The target was an HxlR family transcriptional regulator.

Target sequence: MEFVADCRLRMATDLFTHVWDPVVLAALTAGPQRRRALRVNIGGISDKSLTEALERLVGSGLVHRRSYAEAPPRVDYALTALGRTFADGPMRALADWVVQHGDDLIEAEEAP

Starting nanobody sequence: EVQLVESGGGLVQAGGSLRLSCVASGIKLGNNIMAWYRQPPGNERDWVATISSVEIDYADSVKGRFTVSRDNAKNTLYLQMNSLEPEDTATYYCWDSLVLIWGQGTLVTVSS

Predicted starting complex, target first:
């Protein structure tokens, strides 16, 4: 039994296993959006990848799928309270680190 | 360092207008998904509007009265507020979903 298997850090890093999940979360920090708007605003994401990301994020309690009884029916996605705390804390910390050090990562990757 | 700085708030009579600005530094706004939020005194932050590369969406309470725009040459997001009501009294914040940061806020007070 390894230290990593039982630690809370592993649970946190599982949230980043799929590259699109944090991107969809970030987009939703700007307010509720319908699926079509998310697809266009994110760019480069396939319908399949967006569907899978939304299902995971709803299943983990970070995103809420909301249905409205309208004519025609309307569905949108929004952050939960938990999702907002994740965005304002861990995601913000990662984004800030990348802003400060991202050029160092790019430079190292491109070096001969 | 990445910063968003809101300005343009103040005291205005009901029925009046104000234009808020959110100036970004350390990043280019480009087509980032951005938002305006507001926090009425003693309450939580409420979503006001979202702007992206392809659409702008508004909370029902402000639709028709508020207009969001973006001037990439000035690296600035704007909120034009018309037909202001006392219920619009709040601290207004801008938000950038790419870097996940809040501005410091600008206070709008609408008196009857």
């Amino acid at each position: 039994m390894e230290f990593v298997a039982d630690c809370r850090l592993r649970m946190a890093t599982d949230l980043f296993t799929h590259v699109w999940d944090p991107v969809v979360l970030a987009a939703l920090t700007a307010g509720p959006q319908r699926r079509r708007a998310l697809r266009v605003n994110i760019g480069g994401i396939s319908d399949k990848s967006l569907t899978e990301a939304l299902e995971r994020l709803v299943g983990s309690g970070l995103v809420h799928r909301r249905s409205y009884a309208e004519a025609p029916p309307r569905v949108d996605y929004a952050l939960t309270a938990l999702g907002r705390t994740f965005a304002d804390g861990p995601m913000r910390a990662l984004a800030d680190w990348v802003v400060q050090h991202g050029d160092d990562l790019i430079e190292a990757e491109e070096a001969p | 360092e990445v910063q968003l700085v809101e300005s343009g708030g103040g005291l205005v009579q009901a029925g009046g207008s104000l234009r808020l600005s959110c100036v970004a530094s350390g990043i280019k706004l480009g087509n980032n998904i951005m938002a305006w939020y507001r926090q009425p005194p003693g309450n939580e932050r409420d979503w006001v509007a979202t702007i992206s590369s392809v659409e702008i969406d508004y909370a029902d309470s402000v639709k028709g009265r508020f207009t969001v725009s973006r001037d990439n040459a000035k690296n600035t997001l704007y909120l034009q507020m018309n037909s202001l009501e006392p219920e619009d009294t709040a601290t207004y914040y801008c938000w950038d979903s790419l870097v996940l940061i809040w501005g410091q806020g600008t206070l709008v007070t609408v008196s009857s």

All structures and binding outcomes here are computational predictions, not measurements.

## Mutant 1: position 33

Changing the binder's Ile33 to Leu, in CDR1 (numbered sequentially along the chain), gave tighter computed binding. Both side chains rested against the target's Ala27, Ala30 and Asn41. Elsewhere, the binder's Ser97 gained hydrogen bonds to Thr29 and the backbone of Ala26 and Ala30, while its Trp95 lost its packing against Ala30. Leucine branches farther from the backbone than isoleucine, which may have let the binder settle differently on these small helical residues. This became the working design.

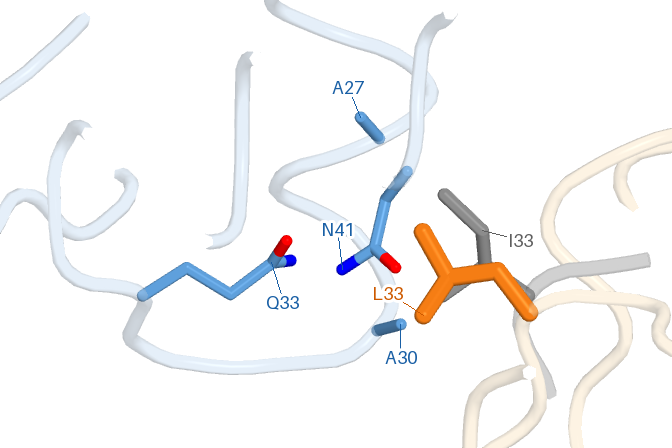
Ile33 to Leu beside target Ala27, Ala30, Gln33 and Asn41, with the old side chain gray, the new one orange and target residues blue. Throughout, dashed lines are the polar contacts of just the one model drawn; the text goes by what most predictions agree on, which may be fewer bonds.

## Mutant 2: position 100

With Leu100 to Phe in CDR3, predicted binding appeared greatly diminished. Leucine had nestled against the target's Ala26 and Met91, its backbone hydrogen-bonded to Arg92. The mutant could not be placed reliably on the target, so the cause was unclear, but a hydrophobic ring was no automatic substitute for leucine.

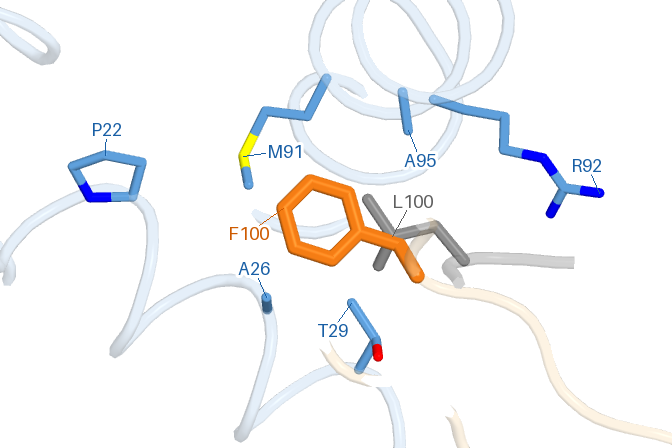
Leu100 to Phe near target Ala26, Thr29, Met91 and Arg92.

## Mutant 3: positions 97 and 100

With Ser97 to Gly and Leu100 to Arg, the modelled association deteriorated sharply. Glycine removed the hydroxyl from a CDR3 residue bonded to the target's Ala26, Thr29 and Ala30, while arginine brought charge to the greasy contact with Met91. No dependable structure of the complex emerged, and the pair alone could not show which change mattered.

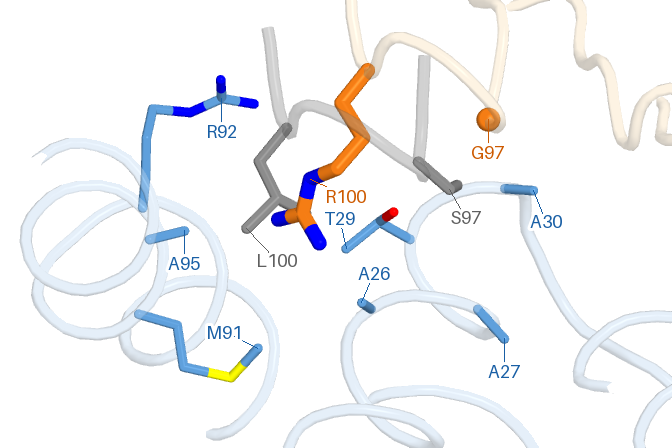
Ser97 to Gly and Leu100 to Arg near target Ala26, Thr29, Ala30 and Met91.

## Mutant 4: positions 33 and 52

For Leu33 to Tyr with Ser52 to Leu, predicted affinity was far lower than the working design's, and the binding geometry was uncertain. Both original residues met the target's Asn41, leucine by packing and serine, in CDR2, by a hydrogen bond. Enlarging both may have crowded that spot, and leucine's side chain could not replace serine's bond.

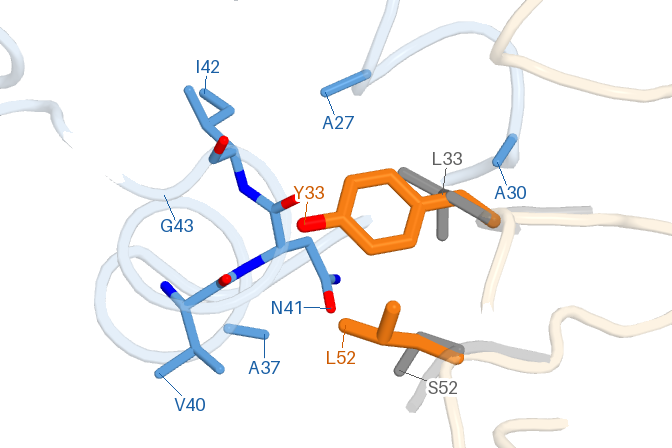
Leu33 to Tyr and Ser52 to Leu, laid onto the earlier design's pose near target Ala27, Ala30, Val40 and Asn41.

## Mutant 5: positions 33 and 54

Leu33 to Arg with Val54 to Ile was expected to weaken the complex greatly, and left no trustworthy placement. The binder's Val54, in CDR2, had leaned on the target's Val40, and isoleucine added only one carbon. A long, charged arginine against Ala27 and Ala30 seemed the likelier problem, though neither change was tested alone.

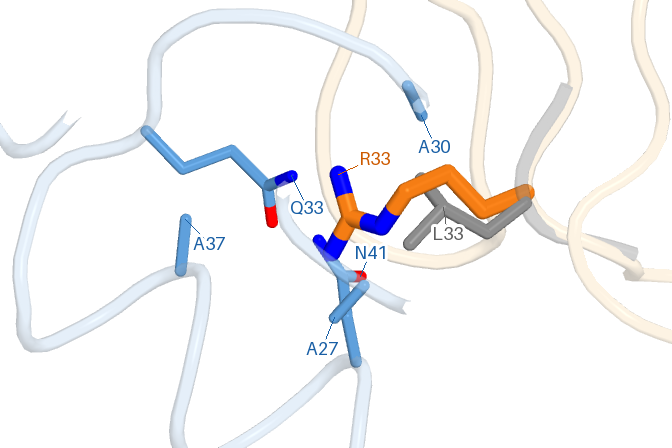
Leu33 to Arg, laid onto the earlier design's pose near target Ala27, Ala30 and Asn41.

## Mutant 6: positions 35 and 100

Ala35 to Phe with Leu100 to Phe gave much weaker computed binding, with no well-defined arrangement on the target. The binder's Ala35, in CDR1, had sat against the target's Ala30, a methyl contact that probably left little room for a ring. However, Phe100 had already fared badly alone, so the cost of Phe35 remained unknown.

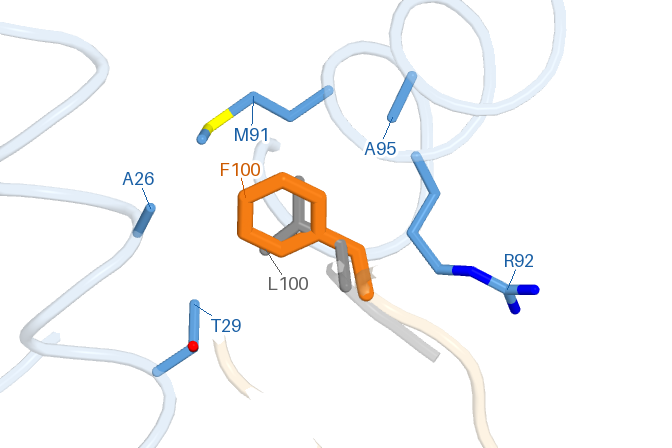
Leu100 to Phe, laid onto the earlier design's pose near target Ala26, Met91 and Arg92.

## Mutant 7: positions 33 and 100

In the presence of Leu33 to Tyr and Leu100 to Gly, predicted binding appeared severely reduced, and the binder's position was unresolved. Tyrosine added bulk by the target's Ala27 and Ala30, while glycine removed the side chain that had covered Ala26 and Met91. Either crowding or lost packing could have been responsible.

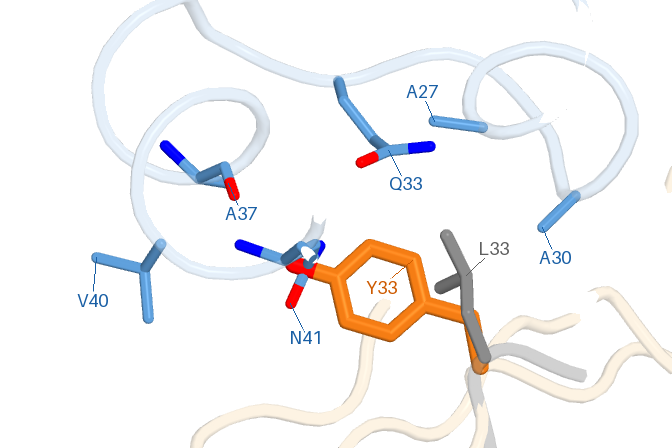
Leu33 to Tyr, laid onto the earlier design's pose near target Ala27, Ala30 and Asn41.

## Mutant 8: position 100

With Leu100 to Thr, the modelled association fell away steeply. There was no reliable complex to inspect, but threonine is shorter and more polar than leucine and probably could not span the target's Ala26 and Met91.

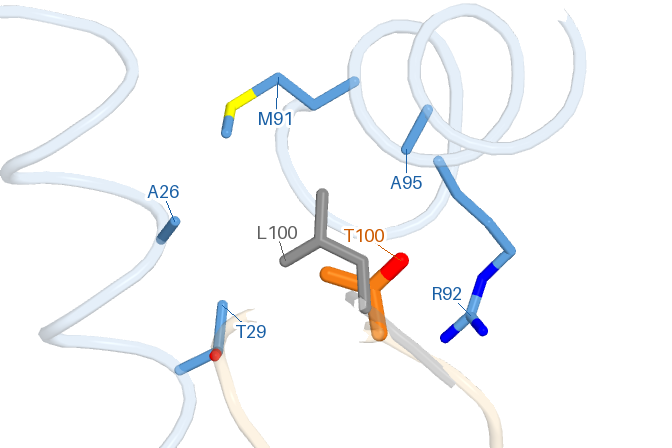
Leu100 to Thr near target Ala26, Met91 and Arg92.

## Mutant 9: positions 33 and 52

For Leu33 to Ile with Ser52 to Asn, predicted affinity was lower. Asn52 hydrogen-bonded to the target's Gln33 and lay against Asn41, whose hydrogen bond passed to the binder's Ser53. Ile33 kept leucine's partners, but Ser97 lost its hydrogen bonds and Trp95 returned to the target's Ala30. This reversal of the first mutant's rearrangement suggested that restoring isoleucine contributed to the loss.

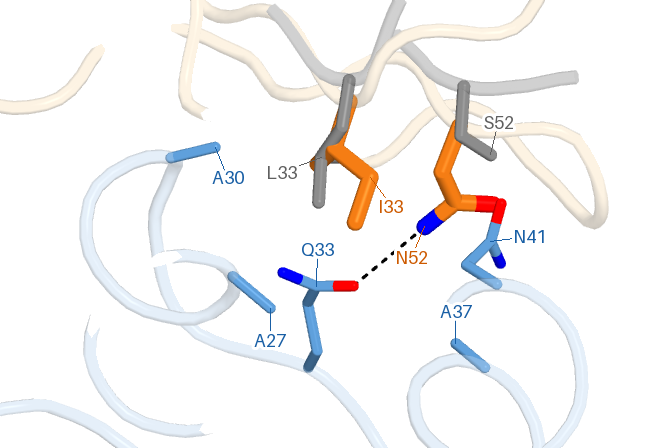
Leu33 to Ile and Ser52 to Asn near target Ala27, Ala30, Gln33 and Asn41.

## Mutant 10: position 57

Asp57 to Glu in CDR2 was expected to leave the complex about as stable as before. Aspartate only grazed the target's Pro32, and glutamate made no lasting contact, consistent with a position at the rim. The binder's Leu100 gained a contact with Ala95 without evident benefit, and the change was not kept.

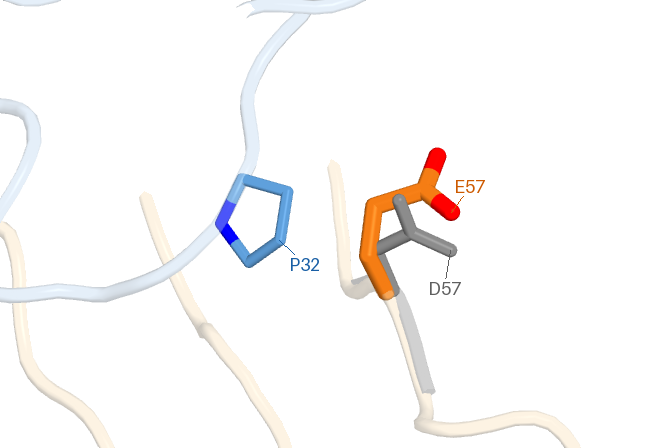
Asp57 to Glu near target Pro32.

## Mutant 11: position 97

Ser97 to Thr left computed binding essentially unaltered. Threonine rested against the target's Ala26 and Ala30 instead of making serine's hydrogen bonds, and the binder's Trp95 lost its bond to the Thr29 backbone. Either the new packing compensated, or those bonds were worth little. The working design retained serine.

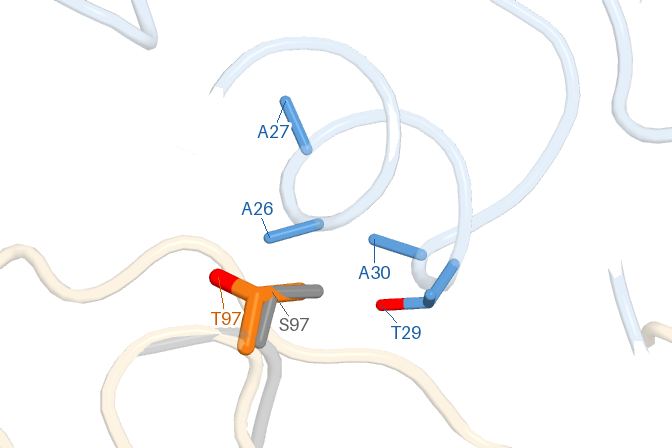
Ser97 to Thr near target Ala26, Thr29 and Ala30.

## Mutant 12: position 97

With Ser97 to Phe, predicted binding appeared drastically diminished, and no credible binding mode was found. Serine had lain close enough to bond to the target's helical backbone at Ala26 and Ala30. A gap that accepted threonine was probably too narrow for a phenyl ring.

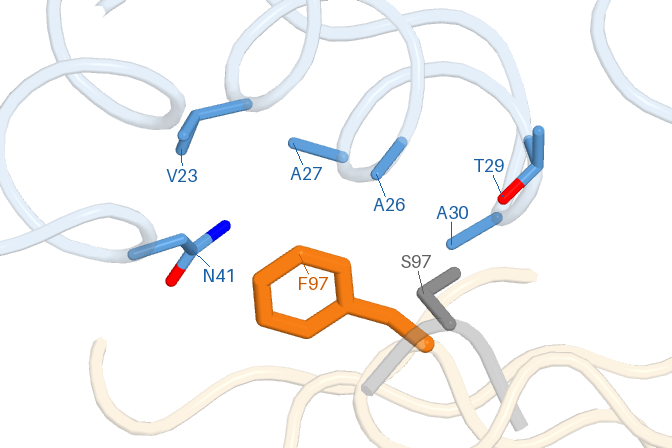
Ser97 to Phe near target Ala26, Ala27, Thr29 and Ala30.

## Mutant 13: position 100

With Leu100 to Arg alone, the modelled association deteriorated greatly. Arginine kept the contact with the target's Met91 and the backbone bond to Arg92, and added hydrogen bonds to the backbone of Ala87 and Met91. It lost Ala26, however, and the binder's Ser97 lost its bonds as Trp95 regained Ala30. The new bonds apparently could not pay for placing a charge on a largely nonpolar patch beside Arg92. This change could also have accounted for the third mutant's decline.

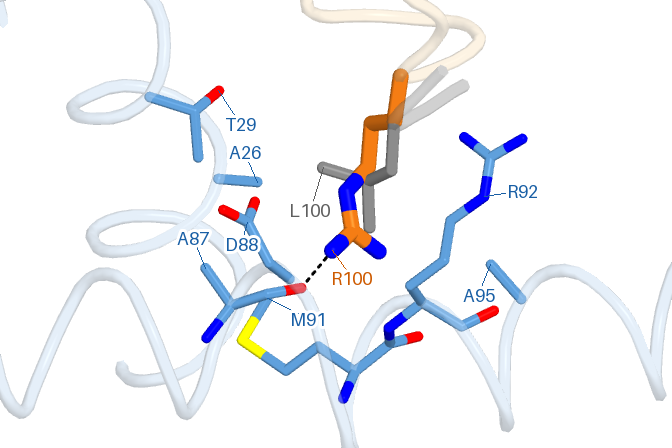
Leu100 to Arg near target Ala26, Ala87, Met91 and Arg92.

## Mutant 14: positions 53 and 100

For Ser53 to Pro with Leu100 to Tyr, predicted affinity was higher. Tyrosine kept leucine's packing with the target's Ala26 and Met91, extended it to Thr29, Arg92 and Ala95, and hydrogen-bonded to the Ala87 backbone. Its hydroxyl may have anchored the ring without adding charge, something phenylalanine could not do.

Pro53, like serine, only brushed the target's Asn41, and the binder's Ser52 lost its bond to that residue. Proline may have stiffened CDR2, so the gain could not be assigned to tyrosine alone. Both changes joined Leu33 in the working design.

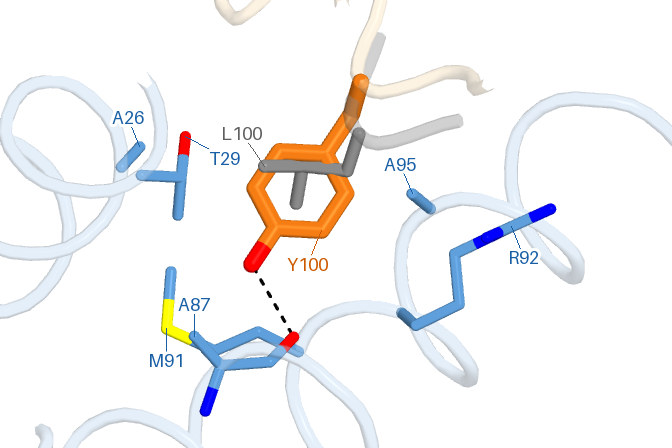
Leu100 to Tyr near target Ala26, Thr29, Ala87, Met91, Arg92 and Ala95.

## Mutant 15: positions 50 and 97

Thr50 to Asn with Ser97 to Asn was expected to weaken the complex. In CDR2, Asn50 kept threonine's bond to the target's Ala30 backbone and added one to the Pro32 backbone, but no longer packed against Ala30. Asn97 kept the bonds to Ala26 and Thr29, trading the one to Ala30 for packing. Amides are costly to strip of water and may have suited this alanine-rich surface poorly, though their separate effects were unknown.

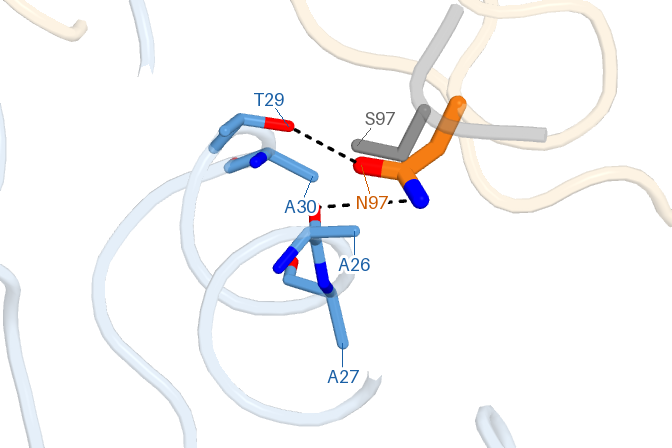
Ser97 to Asn near target Ala26, Thr29 and Ala30.

## Mutant 16: positions 52 and 97

Ser52 to Gly with Ser97 to Ala gave tighter computed binding. Ala97 gave up serine's hydrogen bonds and only skimmed the target's Ala26, Thr29 and Ala30. Gly52, like the serine before it, scarcely reached Asn41, but the binder's Pro53 now rested against that residue, while its Tyr37 lost some packing with Arg84. Smaller side chains may have eased the fit, though the contacts did not clearly explain the gain or apportion it. Both changes were kept.

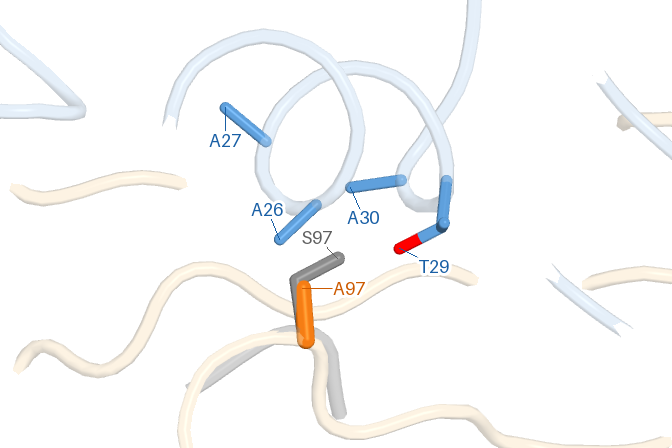
Ser97 to Ala near target Ala26, Thr29 and Ala30.

## What the predictions favored

Mutant 16 was the best design, predicted to bind far better than the starting nanobody. It carried Ile33 to Leu, Ser52 to Gly, Ser53 to Pro, Ser97 to Ala and Leu100 to Tyr.

Final sequence: EVQLVESGGGLVQAGGSLRLSCVASGIKLGNNLMAWYRQPPGNERDWVATIGPVEIDYADSVKGRFTVSRDNAKNTLYLQMNSLEPEDTATYYCWDALVYIWGQGTLVTVSS

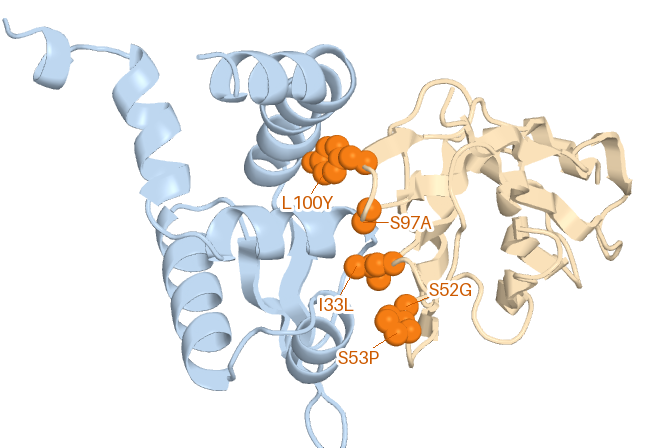
The final complex, with the target pale blue, the binder pale orange and side chains that differ from the start as orange spheres.

The modelled interface centered on the target's helix from Ala26 to Ala30. The binder's Tyr37, Trp47 and Thr50 hydrogen-bonded to the backbone at Thr29 or Ala30, with Tyr37 also reaching Arg84. Its Trp95 bonded to Thr29, Ala35 touched Ala30, and Pro53 and Val54 met Asn41 and Val40. Of these anchors, Tyr37, Trp47 and Trp95 were never varied, nor was the binder's Lys63, which lay near the like-charged Arg74 of the target.

The predictions favored leucine at binder position 33 and a small residue at 97, where hydrogen bonding was dispensable, with alanine there and glycine at 52 doing well together. At 100 they favored tyrosine, tested alongside Pro53, covering the patch around Met91 and bonding to Ala87. They disfavored phenylalanine at 97 and phenylalanine, threonine or arginine at 100, as well as every combination with tyrosine or arginine at 33. Overall, a close fit of uncharged side chains appeared to matter more than additional hydrogen bonds.